# Reading a nanobody interface on a tRNA methyltransferase, one substitution at a time

The target is a putative tRNA (cytidine(34)-2'-O)-methyltransferase from Phycisphaerae, and the sequence shown may be only one domain of it. Enzymes of this family methylate a ribose in the anticodon of certain tRNAs. The site is a patch of loops and short helical stretches, part greasy and part charged. The binder is a nanobody.

Target sequence: MSNSPTLPPAHRLKIAMVEPEIPQNVGNIARLCAVAGAQLHLVRPLGFVLSDRHMRRAGMDYLEKMPPIVHDDLPQFKNILAGGRYWLCTARSGTAMWHVKFSPDDWLIFGKETQGLARDWLDHEPLRVVTIPMIPGARCLNVSSAAAIVLYEALRQIHPAAPPPLHL

Starting nanobody: QVQLQESGGGLVQPGGSLRLSCAASGSISSFNILGWYRQDPGKGRELVALIDSDGDTEYAGSVKGRFTISRDNAKNTVYLEMSSLKPEDTAVYYCNARKYLDSDGLERFWGQGTQVTVSS

The predicted pose of the binder on its target:
């Protein structure tokens, strides 16, 4: 049984938004990262200006305290991922998130609001593709909601009191 | 329905300058983001510069310090002033306008493009 059930576990989880298009989502995810202790990464190109007031409104003062790490392009970012643990989070078919074994150093990677992650990346890395189960006919979750759900499933798994993952 | 029309492209020598213009058929003040993109043959469109309704700007690293985006709301026109041009700036340049619909969507408008060629 955990001695600190009200605190997040120790971790170095990272959330990356690849080519985000809508600043409010970045602000919301920045707030999520700040309260959960995750590091936010953004991969250019962005569909908005970083000083955009909608992003700052959604992120409040969290963006100033914990600014995101911004990467110049996807190839540079993929070099940083190389050899590490990363999950491609998508609405398309993939492993349901509660069947994935998350670790404290994992990257959780999300794509554009309008198109998600590039199809060729998903096709080249099928064992890294993670999805949030939804009822039949449901449209995609907003990316900030999806990030919160996946981040907190990862946190649930690594918490000292958490039961083991469903599959071995 | 807004239409965007680019002009000002052409052939220029390395180190030269051009000014691109993008005339809109309607008010540009209603858009959240105006921008310029460029495309090499066989590749996708690459961001060059953005300007928001407050006048704040963002540039691709490859053009920062050399290109300047600006807007004139009275003329419904967006500009890209390009200086110190290099052969790798050769591309078709597209004007783009965006309006956020909600946290899940946006409305986009594209011009038809204008060719910029930098060669000796």
């Amino acid at each position: 049984m955990s001695n600190s059930p009200t605190l997040p576990p120790a971790h170095r989880l990272k959330i990356a938004m690849v080519e985000p298009e809508i600043p409010q989502n970045v602000g919301n995810i920045a707030r999520l990262c700040a309260v959960a202790g995750a590091q936010l990464h953004l991969v250019r190109p962005l569909g908005f200006v970083l000083s955009d007031r909608h992003m700052r409104r959604a992120g409040m003062d969290y963006l100033e305290k914990m600014p995101p790490i911004v990467h110049d392009d996807l190839p540079q970012f993929k070099n940083i991922l190389a050899g590490g643990r990363y999950w491609l989070c998508t609405a398309r078919s993939g492993t349901a998130m509660w069947h994935v074994k998350f670790s404290p150093d994992d990257w959780l990677i999300f794509g554009k609001e309008t198109q998600g992650l590039a199809r060729d990346w998903l096709d080249h890395e099928p064992l890294r593709v993670v999805t949030i189960p939804m009822i039949p006919g449901a449209r995609c979750l907003n990316v900030s909601s999806a990030a919160a759900i996946v981040l907190y499933e990862a946190l649930r798994q690594i918490h000292p009191a958490a039961p083991p993952p469903l599959h071995l | 329905q807004v239409q965007l029309q680019e002009s000002g492209g052409g052939l220029v020598q390395p180190g030269g300058s051009l000014r691109l213009s993008c005339a809109a058929s309607g008010s540009i003040s209603s858009f959240n983001i105006l921008g310029w993109y460029r495309q090499d043959p066989g590749k996708g469109r690459e961001l060059v510069a953005l300007i928001d309704s407050d006048g704040d700007t963002e540039y691709a690293g490859s053009v920062k310090g050399r290109f300047t985006i600006s807007r004139d709301n009275a003329k419904n026109t967006v500009y890209l002033e390009m200086s110190s041009l290099k052969p790798e700036d050769t591309a078709v340049y597209y004007c783009n306008a965006r309006k956020y619909l909600d946290s899940d969507g946006l409305e986009r408008f594209w011009g038809q493009g204008t060719q910029v060629t930098v060669s000796s």

Numbering is sequential along each chain, not an antibody scheme. On the target, the site includes Glu21 to Asn25, Arg44 to His54, Thr114 and Asn142. In the starting design, the binder's CDR2 covered the middle of this patch: Leu50 lay against target Gly47 and Phe48, while Asp54, Asp56 and Glu58 faced Arg53, Ser51 and Arg44. Its CDR3 covered the rest, with Tyr100 on Pro23 and His54, Ser103 and Asp104 at Asn142, Leu106 on Ile22, and Arg108 paired with Glu21.

These effects were all worked out by computation, from predicted structures judged at the binding interface, not from experiments. Whether any of these designs really binds is unknown.

## 1. Glu58Ile

This CDR2 substitution was computed to be strongly unfavorable, so the working design stayed as it was. The binder's Glu58 had formed a salt bridge with target Arg44 and rested on Val49. The model could not place Ile58 with any confidence. A likely reason is that isoleucine has no charge to offer an arginine.

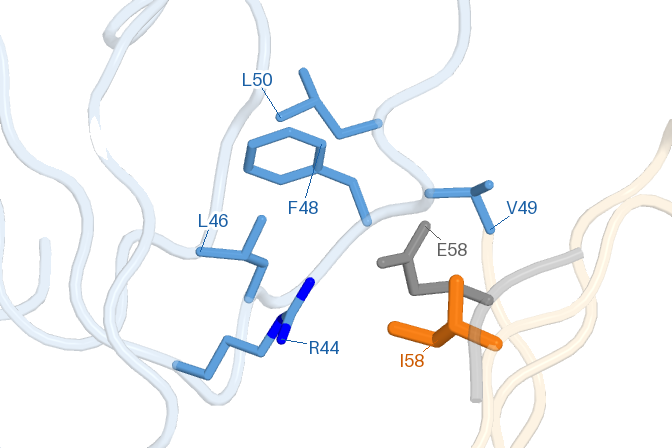
Close-up of Glu58Ile, with the old side chain in gray, the new one in orange and target residues, including Arg44 and Val49, in blue. Each close-up shows one of several predicted models, with close polar atoms joined by dashes; the text goes by what most predictions agree on, which may be fewer bonds.

## 2. Leu106Thr

In CDR3, this substitution was predicted to impair binding, and it was not kept. The binder's Leu106 had nestled against target Glu21, Ile22 and Thr114; Thr106 kept only Ile22. Threonine is smaller and more polar, which probably left this partly greasy spot less well covered.

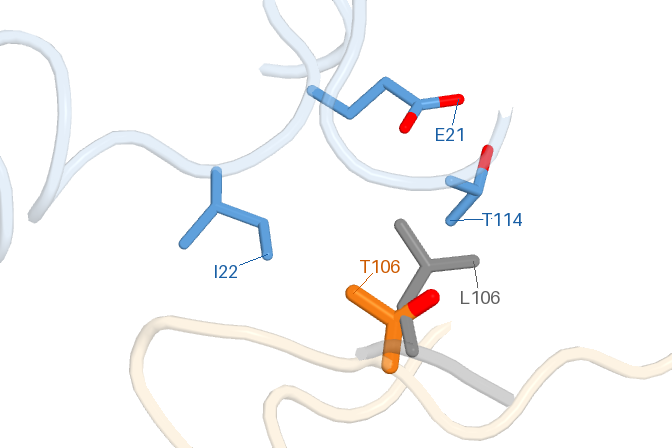
Close-up of Leu106Thr near target Glu21, Ile22 and Thr114.

## 3. Gly105Arg

Predicted affinity rose with this CDR3 substitution, and Arg105 was carried forward in the working design. The contacts don't say why. Gly105 had only grazed target Ile22, and the arginine did no more than that.

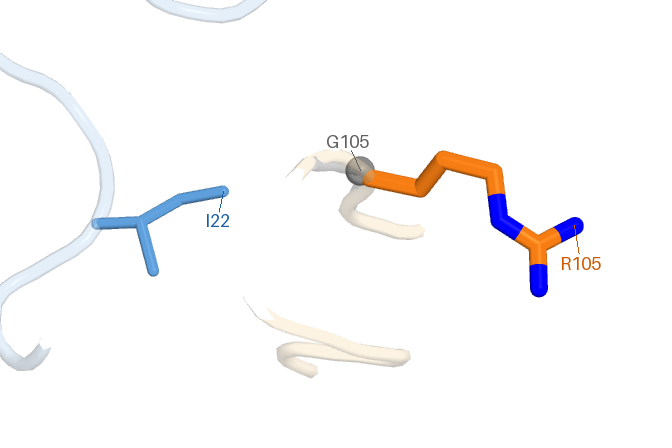
Close-up of Gly105Arg beside target Ile22.

## 4. Asp52Gln + Ser103Lys + Arg105Phe

With these three together, predicted affinity was far lower, and the working design was unchanged. In CDR2, the binder's Asp52 had touched target Val49 while sitting near the target's own Asp52, a like charge. In CDR3, Ser103 had hydrogen-bonded to Asn25 and Asn142 through its backbone, and to Asn142 through its side chain as well. None of the three new side chains settled into a trustworthy position, so the fall can't be pinned on any one of them.

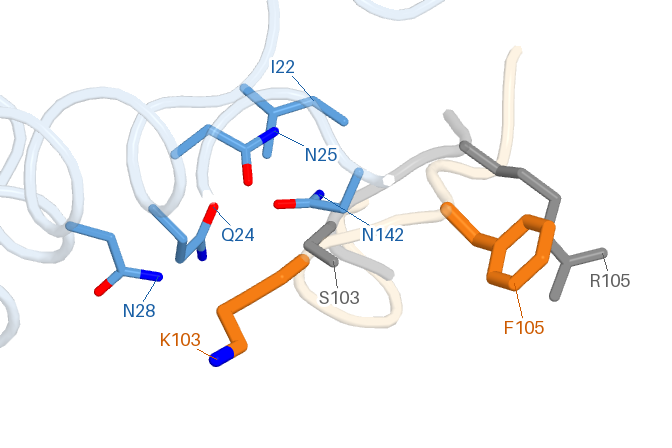
Close-up of Ser103Lys and Arg105Phe, with target residues including Ile22, Asn25 and Asn142.

## 5. Asp52Asn + Glu58Leu + Asp104Phe

This variant was also predicted to be very harmful, and nothing was carried forward. It replaced Glu58, the partner of target Arg44, and Asp104, the CDR3 residue that hydrogen-bonded to target Asn142 and lay against it. The new side chains had no reliable placement. Losing polar partners at both ends of the interface may have contributed, but the variant does not separate the three effects.

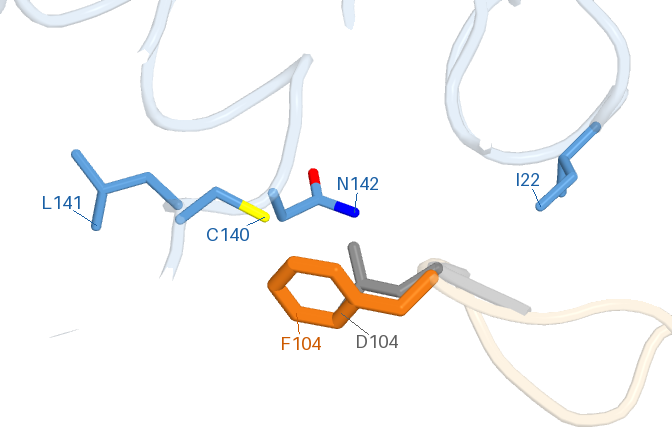
Close-up of Asp104Phe near target Ile22 and Asn142.

## 6. Ser103Ala + Asp104Gly + Leu106Phe

Predicted affinity dropped steeply for this CDR3 trio, so the working design remained in place. Ser103 and Asp104 had both held target Asn142, and Leu106 had covered Glu21, Ile22 and Thr114. Alanine and glycine have no side-chain group to hydrogen-bond with Asn142, a plausible part of the loss. All three replacements were modelled without confidence, so the share due to Phe106 stays open.

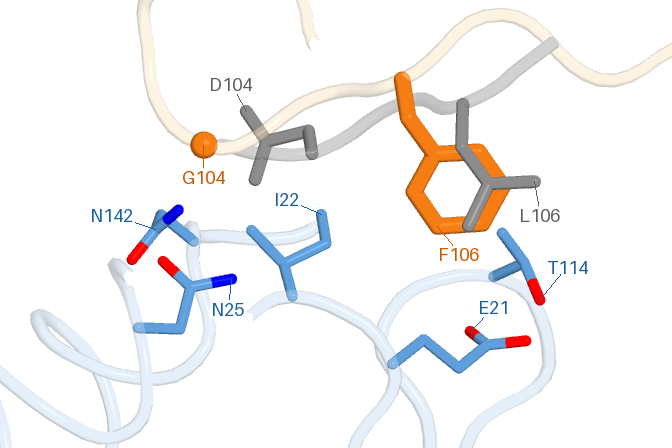
Close-up of Leu106Phe and Asp104Gly, with target Glu21, Ile22, Thr114 and Asn142.

## 7. Asp104Leu

Made alone, this substitution was computed to be highly unfavorable, and it was dropped. Leu104 still lay against target Asn142, but the hydrogen bond that Asp104 had made there was gone. The inference is that touching Asn142 is not enough, and that this polar residue needs a polar partner.

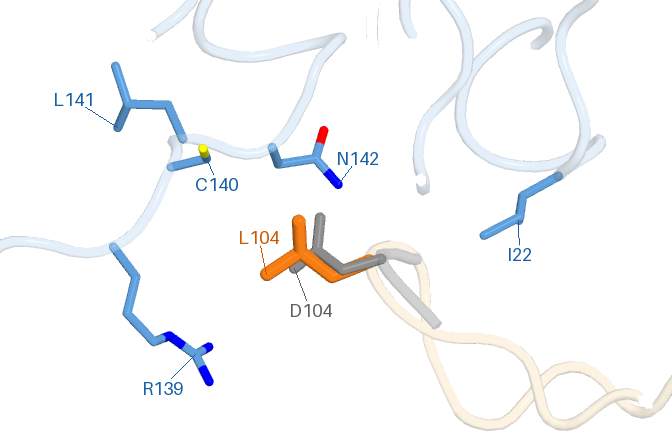
Close-up of Asp104Leu at target Asn142 and its neighbors.

## 8. Tyr100Ile

This CDR3 substitution was predicted to be harmless, with affinity about level, and the working design kept its tyrosine. Tyr100 had rested on target Ile22, Pro23 and His54; Ile100 held on to the first two. The binder's Asp56 also lost its hydrogen bond to target Ser51. Nonpolar contact with Ile22 and Pro23 may be most of what this position supplies.

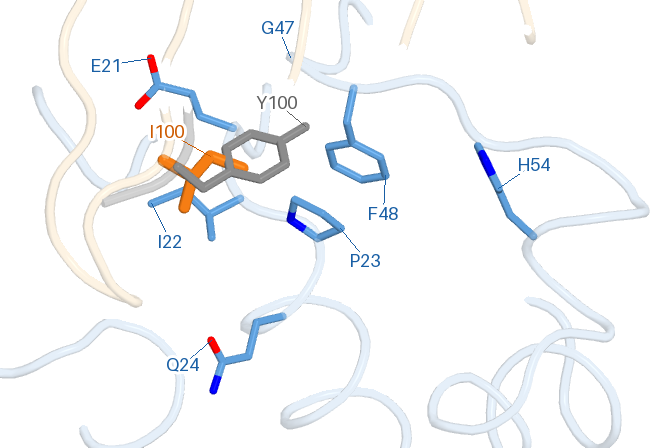
Close-up of Tyr100Ile, with target Ile22, Pro23 and His54 among the residues drawn.

## 9. Asn32His + Tyr100Asn + Ser103Asp

Together, these were predicted to impair binding severely, and the working design did not change. Asp103 kept every hydrogen bond that Ser103 had made to target Asn25 and Asn142. Asn100, by contrast, merely brushed Pro23, and His32 in CDR1 found no lasting contact. Elsewhere, the binder's Ile33 came away from Phe48, and its Arg105 ended up near Arg139, a like charge. Small, polar Asn100 is a reasonable suspect, but the trio does not isolate it.

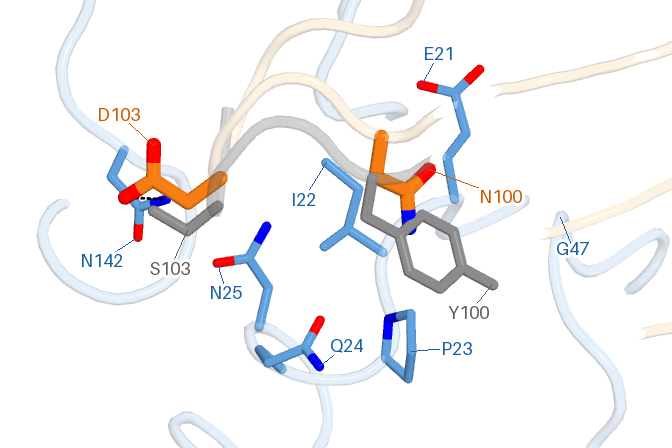
Close-up of Ser103Asp and Tyr100Asn, with target Ile22, Pro23, Asn25 and Asn142 among the residues drawn.

## 10. Asn32Leu

On its own, this CDR1 substitution brought a large fall in predicted affinity and was not adopted. Asn32 had only skimmed target His54, and Leu32 made no steady contact at all, while the binder's Asp54 gained some contact with Arg53. So small a change in contacts doesn't account for so large an effect.

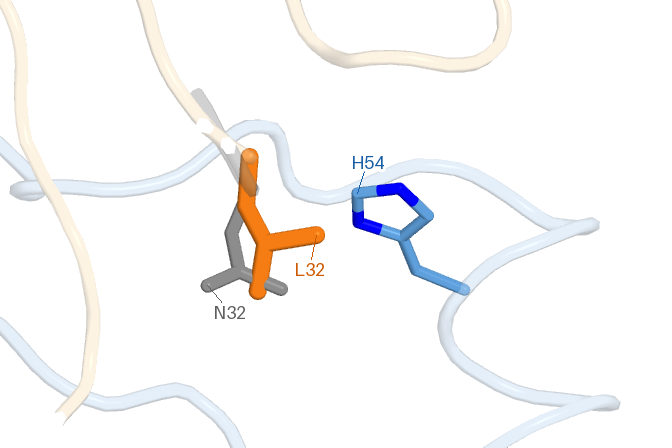
Close-up of Asn32Leu near target His54.

## 11. Ile33Val + Tyr100Phe + Asp104Asn

This variant was predicted to improve binding, and all three substitutions entered the working design. Val33 in CDR1 stayed against target Phe48. Phe100 kept Ile22 and Pro23 but gave up His54. Asn104 preserved both the hydrogen bond to Asn142 and the contact with it. Each replacement resembled the original in size and kept its main partner, which may be why the set was tolerated; what produced the gain is not clear, nor which residue deserves credit.

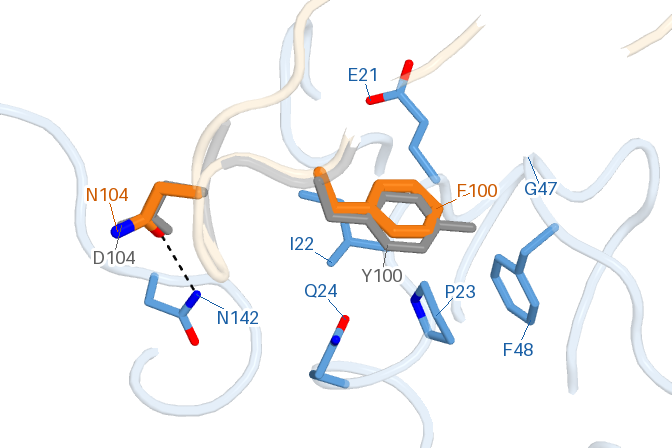
Close-up of Tyr100Phe and Asp104Asn, with target Ile22, Pro23 and Asn142 among the residues drawn.

## 12. Leu50Tyr

Here predicted affinity fell, and Leu50 stayed in the working design. This CDR2 leucine had rested on target Phe48. Tyr50 shifted to Val49 instead, and the binder lost an internal hydrogen bond from Glu58 to the backbone of residue 50. Tyrosine was probably too bulky to keep the leucine's place against Phe48.

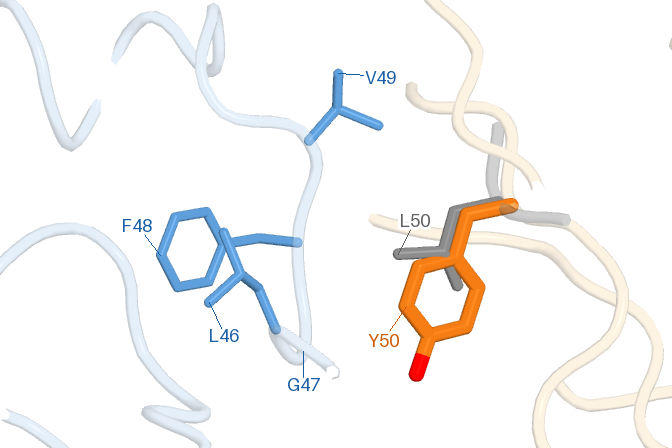
Close-up of Leu50Tyr, with target Gly47, Phe48 and Val49 among the residues drawn.

## 13. Leu50Met + Glu58Phe

This CDR2 pair was computed to be favorable, and both substitutions were carried forward. Met50 touched target Phe48 and Val49, where Leu50 had reached only Phe48. Phe58 gave up the salt bridge with Arg44 but lay against that same arginine. An aromatic ring can interact well with an arginine's charged group, which would explain why Phe58 could do without the charge pair when Ile58 could not. The two were never tried apart, so the gain belongs to the pair.

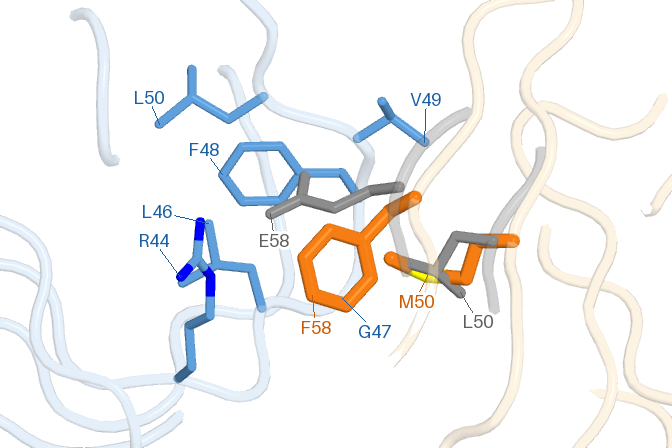
Close-up of Leu50Met and Glu58Phe, with target Arg44, Phe48 and Val49 among the residues drawn.

## 14. Asp56Glu + Thr57Ser + Arg98Gln

Predicted affinity was essentially unchanged, and the working design stood. In CDR2, Glu56 retained the salt bridge with target Arg53 but lost Asp56's hydrogen bonds to Ser51 and His54. Ser57, like Thr57, barely met Val49. In CDR3, Gln98 kept the hydrogen bond to the backbone of Gly47, though not Arg98's broader contact there. Keeping the negative charge opposite Arg53 may have helped hold the level.

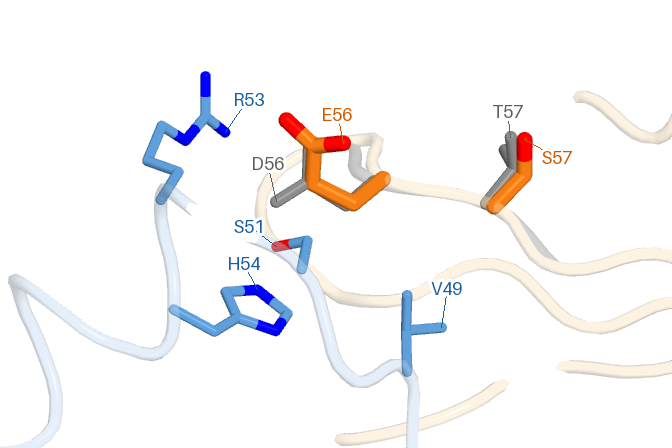
Close-up of Asp56Glu and Thr57Ser, with target Val49, Ser51, Arg53 and His54.

## 15. Gly55Ile + Arg98Lys

This variant, too, was predicted to be neutral, and neither substitution was taken up. Residue 55 in CDR2 had no steady target contact as glycine or as isoleucine. Lys98 still hydrogen-bonded to the backbone of target Gly47 but lost the packing there, while the binder's Ser103 gained contact with Gln24. The surviving hydrogen bond may be the part of residue 98's role that counts.

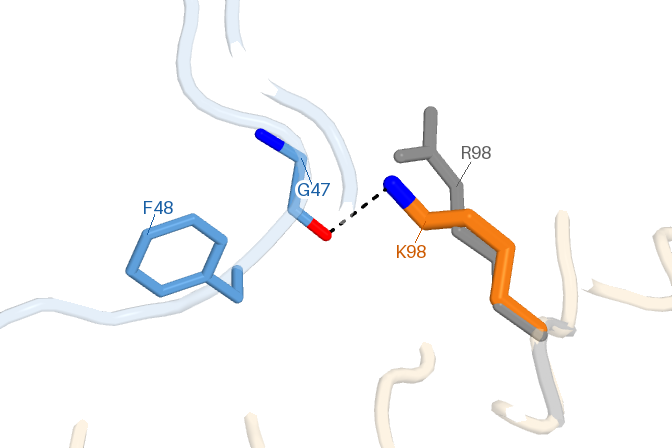
Close-up of Arg98Lys near target Gly47 and Phe48.

## The final design

The best design was therefore the one from the thirteenth variant, carrying Ile33Val, Leu50Met, Glu58Phe, Tyr100Phe, Asp104Asn and Gly105Arg. Its predicted affinity was far higher than the starting design's, and its interface was modelled with confidence.

Final nanobody: QVQLQESGGGLVQPGGSLRLSCAASGSISSFNVLGWYRQDPGKGRELVAMIDSDGDTFYAGSVKGRFTISRDNAKNTVYLEMSSLKPEDTAVYYCNARKFLDSNRLERFWGQGTQVTVSS

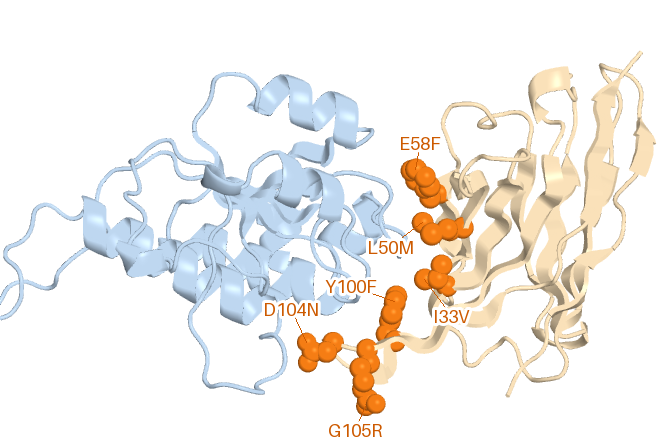
The whole final complex, with the target in pale blue, the binder in pale orange and the side chains that differ from the start as orange spheres.

## What this target wants from a binder

Around target Phe48 and Val49, the predictions favor compact or flexible nonpolar side chains: valine or isoleucine at binder position 33, and methionine or leucine at 50, but not tyrosine at 50. Opposite Arg44, position 58 wants either an acid or an aromatic ring. Isoleucine failed there alone, and leucine failed in company.

At Asn142, position 104 should be able to hydrogen-bond, as aspartate and asparagine do; leucine was clearly harmful. Ser103 supports the same spot, largely through its backbone. Position 100 should stay nonpolar or aromatic to cover Ile22 and Pro23, and Leu106 is a better fit than threonine for its pocket; phenylalanine there was never tested alone.

An acid at 56 suits Arg53, and position 98 should keep its hydrogen bond to the backbone of Gly47. Arg108 pairs with Glu21 and was never varied. Two effects remain unexplained: the benefit of Arg105 and the harm of Leu32. The predictions favor keeping Arg105 and Asn32, and avoiding swaps that strip polar partners from Asn142 or leave Arg44 facing a plain aliphatic side chain.